# Fitting a minibinder to the helical face of EspC

A lone cysteine sat in this binding site, on a largely helical surface rich in arginines. It belonged to the target, the excreted virulence factor EspC (Type VII ESX diderm) from Actinomycetospora, possibly represented here by a single domain.

Target sequence: MSNLVARDIERAAEAIRSANHATGRGVLDGLEASAAVGDLAELVRRLPQVLDFLTRSLRRADPTEHYDDRGADPAGALCRAHGHLSDARGLVDDLAHQLDHARTHLGHLGRRLSED

Starting minibinder, 94 residues: SKTEAEKALEKLEEIKDELESSDDLSKDEILRLIDKVASAFSKVFGDDKDSAKKIMEFFKLLDKYEDKADSADELRKAAVKQIRKLIEKLKKKI

The predicted pose of the binder on its target:
Amino acid sequence: MSNLVARDIERAAEAIRSANHATGRGVLDGLEASAAVGDLAELVRRLPQVLDFLTRSLRRADPTEHYDDRGADPAGALCRAHGHLSDARGLVDDLAHQLDHARTHLGHLGRRLSED
Amino acid sequence: SKTEAEKALEKLEEIKDELESSDDLSKDEILRLIDKVASAFSKVFGDDKDSAKKIMEFFKLLDKYEDKADSADELRKAAVKQIRKLIEKLKKKI
């Protein structure tokens, strides 16, 4: 079961890489951007559960079953990694907030037909 | 300007006060606050072997409350007790 989490995260990273490659083909207009930003906001809103799982996993890790290849006590690496994941969890909330606000503004756009 | 220890102390005091004053926090909300405490503490003491081990022991103590149904109040009280110990250590560093 835990292997499925890592596999699906890897697949998500590959999907973003594919989207990045596509950015070289042109630009989106405001309505197309609105849809993309909305999907990106939804993606970001789904990250908290995965981050909480990873944070919990590090809380439950047994330092005595690990080594640190820098020669330090593995408890230190586990605590620092946990701290960074905890901070990332908060940053994800901020990111989702900004994307939601961008989507709100884009959602007011309409296309204008050509004018004289 | 504030040192890392002063920032961490301020954060831990705020979280302790939130845990003490709130009677309807979910277990998940309490665990997120605990994660924030450990993060702030490790920014000051992450290179200190004994302190890192104490944080991992703190997490292990909380496992039984995390797995037990309807244990949010017990988890909250256990967290406050441990946070007070971490605050005491921070005050000595300042």

Every structure and binding effect below came from a prediction, so treat them as plausible estimates that were never measured. Each candidate was built on, and compared with, the best design so far, called the reference. All changes were to the binder.

## 1. D35L/I55E

On binder helix 2, Asp35 formed a salt bridge with target Arg59, hydrogen-bonded to His82 and Ser86, and touched Thr55. On helix 3, Ile55 rested against target Cys79. With these changes, the complex was predicted to form far less readily. No reliable pose emerged, plausibly because a polar network was removed while a charge entered a nonpolar contact.

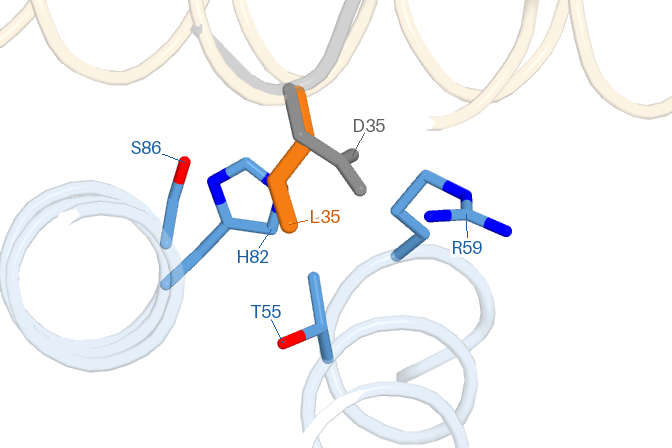
D35L overlaid on the earlier pose, with the old side chain gray, the new one orange, and target Thr55, Arg59, His82 and Ser86 blue. Each close-up shows one of several predicted models, with close polar atoms joined by dashes; a bond that most other predictions lack is treated as absent in the text.

## 2. K36R/A38V

Lys36 and Ala38, on helix 2, only grazed target Ser86 and His82, respectively. In the model, this variant looked like a worse binder than the reference. Arg36 remained peripheral, Val38 pressed against the histidine, and binder Arg32 stopped packing against target Arg89. A beta-branched valine may have suited this helical position poorly.

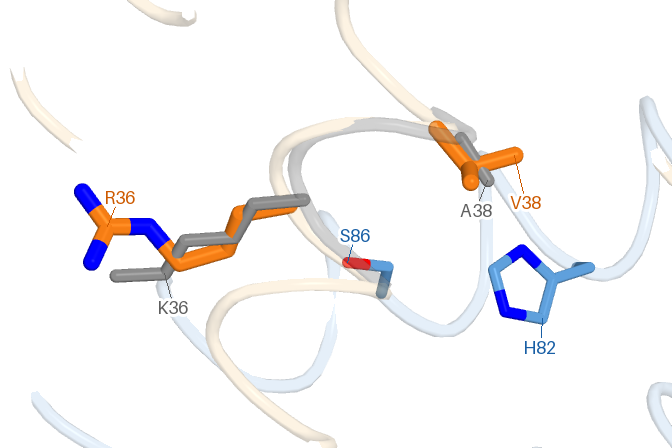
A38V and K36R beside target His82 and Ser86.

## 3. L31I/E66P

Leu31 on helix 2 brushed target Arg59, while Glu66 on helix 3 paired with target Arg56 and Arg59. These changes severely impaired predicted binding. The binder could not be placed with confidence. Proline probably disrupted the helix, besides removing a complementary charge.

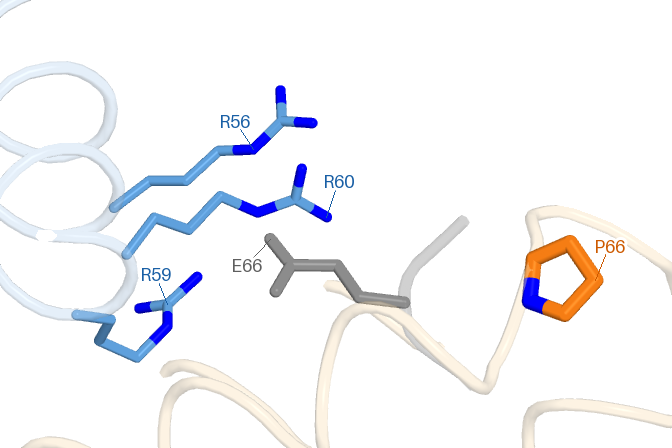
E66P overlaid on the earlier pose, with target Arg56, Arg59 and Arg60.

## 4. A52L/F59K

On helix 3, Ala52 touched target Ala75, and Phe59 lay against target Arg59 and His82. The computed effect on binding was strongly detrimental. There was no dependable pose to inspect, but replacing an aromatic ring with a positive charge beside an arginine was a likely problem.

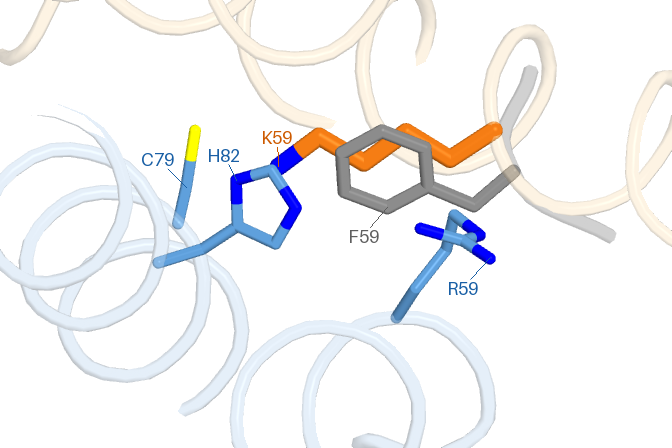
F59K with target Arg59, Cys79 and His82.

## 5. K49Y/F59Q

Lys49, early in helix 3, leaned on target Asp73, and binder Phe59 covered target Arg59 and His82. The altered complex was expected to form much less readily. Its geometry was again uncertain. Because glutamine is neutral, losing the ring offered an explanation shared with candidate 4, although neither isolated it.

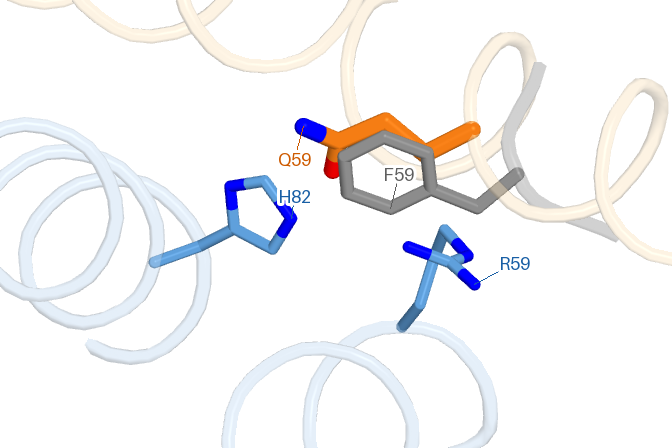
F59Q beside target Arg59 and His82.

## 6. S42V/K53R

Ser42 on helix 2 hardly reached target Cys79, and Lys53 on helix 3 made a salt bridge with target Asp73. The modelled variant looked like a better binder and became the reference. Val42 nestled against target Cys79 and Arg80, while Arg53 kept the bridge and added packing against the aspartate. Either closer fit could have supplied the gain.

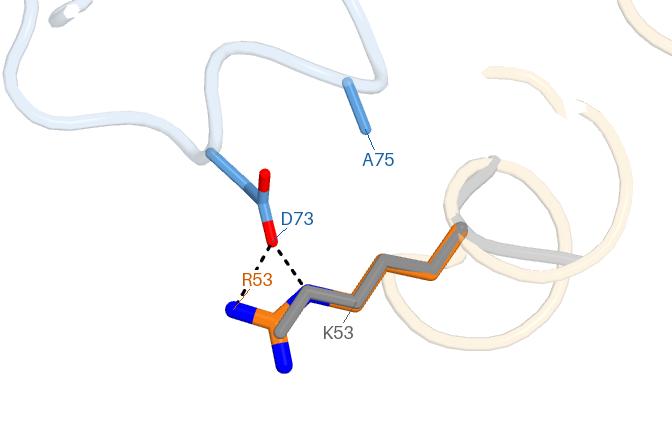
K53R with target Asp73 and Ala75.

## 7. K36R/D63N

Binder Lys36 skimmed target Ser86, and Asp63 on helix 3 paired with target Arg60. Together, the changes improved predicted binding and were carried forward. Arg36 still made little contact, while Asn63 met target Arg60 through packing and a backbone hydrogen bond.

Elsewhere, binder Arg32 gained a salt bridge to target Asp52, and binder Glu66 lost its bridge to Arg59. K36R had also appeared in a losing pair, which hinted at D63N as the helpful change without proving it.

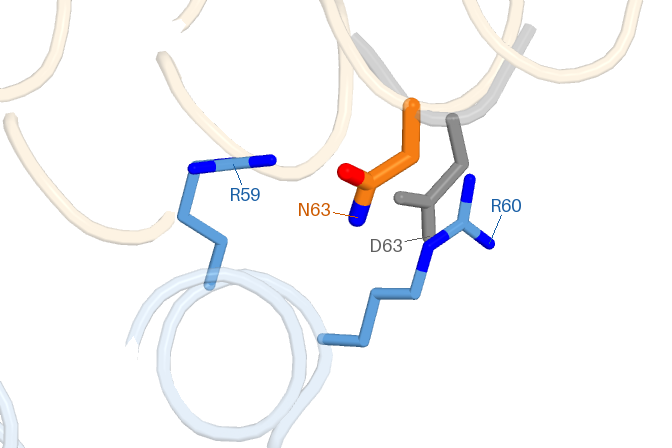
D63N beside target Arg59 and Arg60.

## 8. A38L/M56L

Binder Ala38 lay at the edge of target His82, while Met56 on helix 3 occupied a nonpolar patch of target Pro63, Ala75, Leu78 and Cys79. The predicted effect was detrimental. Leu38 gained packing against the histidine, but Leu56 no longer reached target Leu78. The shorter, branched side chain may have filled that patch less well.

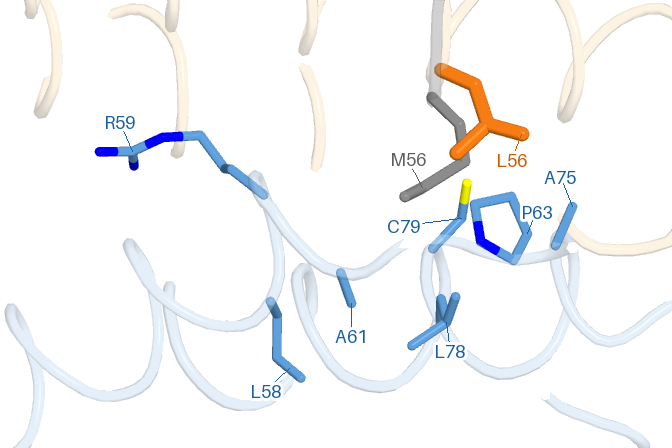
M56L among target residues including Pro63, Ala75, Leu78 and Cys79.

## 9. L31E/S39E

Binder Leu31 rested on target Arg59. Ser39, also on helix 2, sat against target Gly83 and hydrogen-bonded to its backbone and to Asp87. With both glutamates, the complex was predicted to form less readily.

The pose shifted, leaving Glu31 without a steady partner and Glu39 against target His82 and Ser86, near the like charge of Asp52. Glutamate was probably a poor fit for the close approach to the glycine.

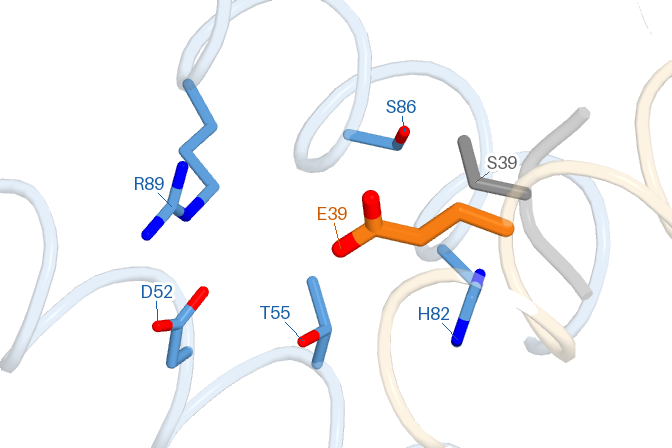
S39E with the old binder overlaid on the new pose, showing target Asp52, Thr55, His82, Ser86 and Arg89.

## 10. R32M/S39Y

Arg32 on helix 2 bridged to target Asp52 while lying near positively charged Arg89, and binder Ser39 engaged target Gly83 and Asp87. This variant looked like a far worse binder in the prediction. No convincing arrangement emerged. Tyrosine may have been too bulky, with the lost salt bridge a possible further cost.

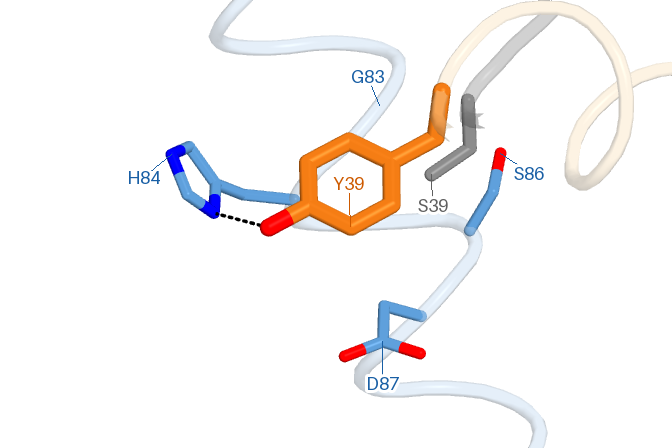
S39Y with target Gly83, His84, Ser86 and Asp87.

## 11. S39D/I55M

Binder Ser39 hydrogen-bonded to target Gly83 and Asp87, and binder Ile55 contacted Cys79. Introducing this pair greatly impaired modelled binding. Met55 kept the cysteine contact, and Asp39 stayed against the glycine but faced target Asp87. Repulsion between the two carboxylates was the likeliest cause.

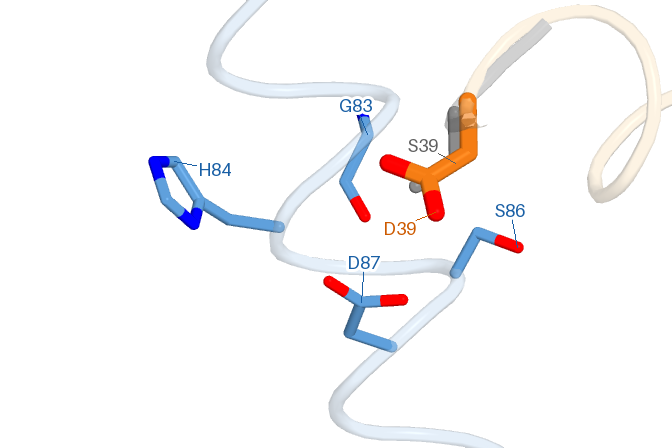
S39D beside target Gly83, His84, Ser86 and Asp87.

## 12. L31Q/M56F

Binder Leu31 lay along target Arg59, and binder Met56 filled the patch around target Leu78. The computed effect was unfavorable. Gln31 added a hydrogen bond to the arginine and Phe56 retained methionine's partners, although binder Asp35 slipped off target Thr55. These contacts did not clearly explain the decline.

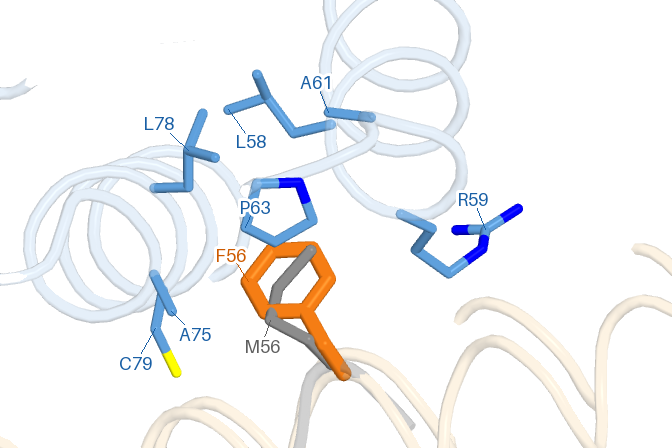
M56F among target residues including Pro63, Ala75, Leu78 and Cys79.

## 13. F59Y/N63G

Binder Phe59 touched target Arg59 and His82, while binder Asn63 engaged Arg60. After these changes, the complex was predicted to form far less readily. Tyr59 kept its packing and added a hydrogen bond to the histidine, but Gly63 scarcely reached target Arg60. Glycine may have cost both contact and helix stability, though the added hydroxyl could not be cleared of blame.

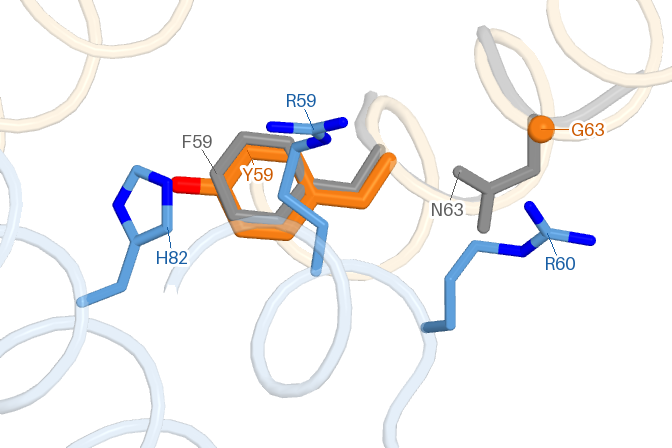
F59Y and N63G with target Arg59, Arg60 and His82.

## 14. R32E/A52W

Binder Arg32 paired with target Asp52, and binder Ala52 touched target Ala75. The modelled variant looked like a worse binder than the reference. Glu32 found no stable partner, whereas Trp52 spread across target Asp73, Ala75, Gly76, Cys79 and Arg80. The tryptophan may have crowded the interface or failed to offset the charge reversal.

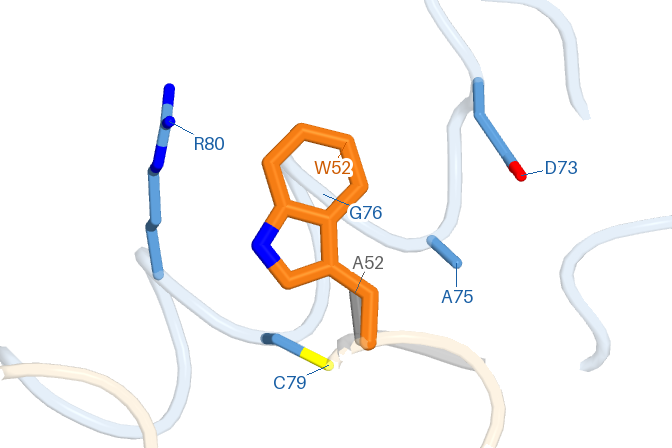
A52W with target Asp73, Ala75, Gly76, Cys79 and Arg80.

## 15. D35E/A38G

Binder Asp35 contacted target Thr55, Arg59, His82 and Ser86, with binder Ala38 just reaching the histidine. These changes sharply impaired predicted binding. Glu35 preserved the polar links but lost the threonine, Gly38 made no lasting contact, and binder Leu31 stopped packing against target Arg59. The longer acid, a helix loosened by glycine, or both could have been responsible.

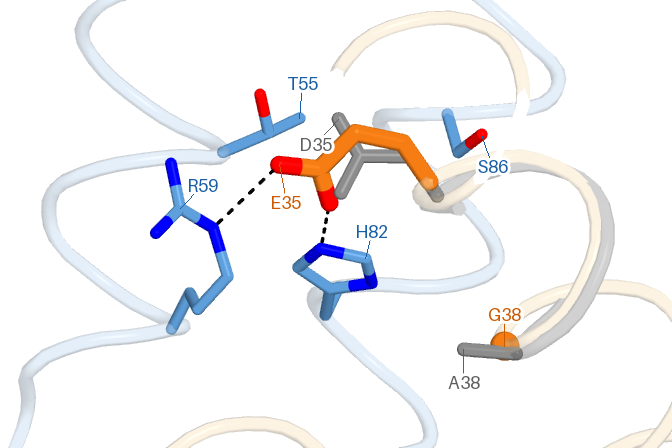
D35E and A38G with target Thr55, Arg59, His82 and Ser86.

## 16. D47E/I55L

Asp47, in the loop between helices 2 and 3, paired with target Arg80, and binder Ile55 touched target Cys79. The predicted effect was favorable, making this the reference. Both new residues kept those contacts. Binder Glu66 regained its bridge to target Arg59, while the links to target Asp52 and Thr55 were lost. A subtly better fit was plausible, but the contacts left the cause open.

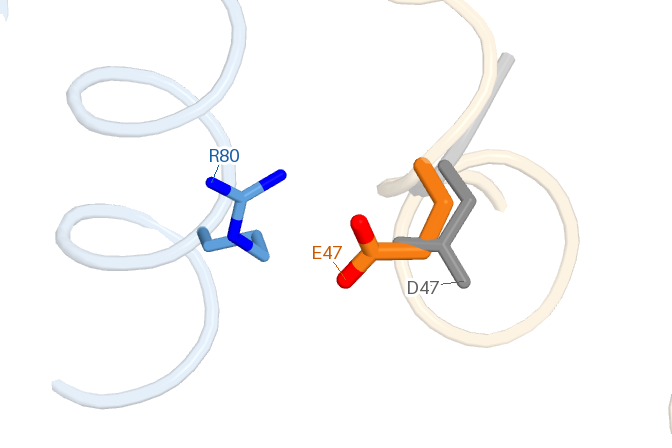
D47E beside target Arg80.

## 17. L12I/S39A

Leu12 on helix 1 had no consistent target contact, while binder Ser39 hydrogen-bonded to target Gly83 and Asp87. The complex was expected to form about as readily, and the reference stayed unchanged. Ala39 still sat against the glycine without those bonds, and binder Glu47 lost its bridge to target Arg80. Small size apparently mattered more than the hydroxyl.

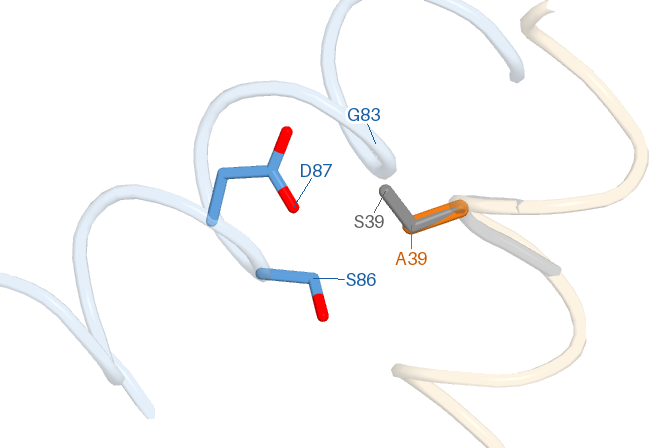
S39A with target Gly83, Ser86 and Asp87.

## What this target wants from a binder

The best design was candidate 16, carrying K36R/S42V/D47E/K53R/I55L/D63N. It was predicted to bind far better than the start, with a confidently modelled interface.

Final sequence: SKTEAEKALEKLEEIKDELESSDDLSKDEILRLIDRVASAFVKVFGEDKDSARKLMEFFKLLNKYEDKADSADELRKAAVKQIRKLIEKLKKKI

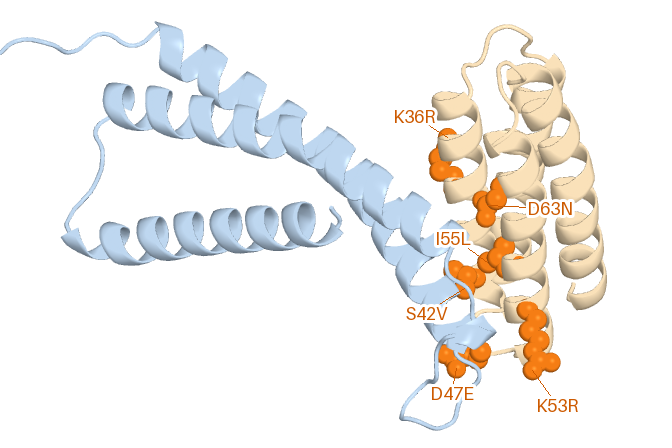
The final complex, with the target pale blue, the binder pale orange, and side chains that differ from the start as orange spheres.

The predictions favored a nonpolar center built from binder helices 2 and 3: Val42 and Leu55 against target Cys79, a flexible Met56 reaching target Pro63 and Leu78, and Phe59 against target Arg59 and His82. Opposite target Gly83, they favored a small, uncharged serine or alanine at binder position 39.

Around that center, they favored mostly complementary charges. Binder Asp35 linked target Arg59, His82 and Ser86, while binder Glu47 met Arg80. Binder Glu66 and Asp67, alongside neutral Asn63, faced the target's Arg56, Arg59 and Arg60 cluster. Binder Lys43 and Arg53 answered target Asp87 and Asp73.

Because changes came in pairs, preferences at single positions remained inferences. With that caveat, the predictions favored keeping binder Leu31, Arg32, Asp35, Met56, Phe59 and the alanines at 38 and 52, and avoiding acids or bulk at 39, charge in the nonpolar center, and proline or glycine within the binding helices.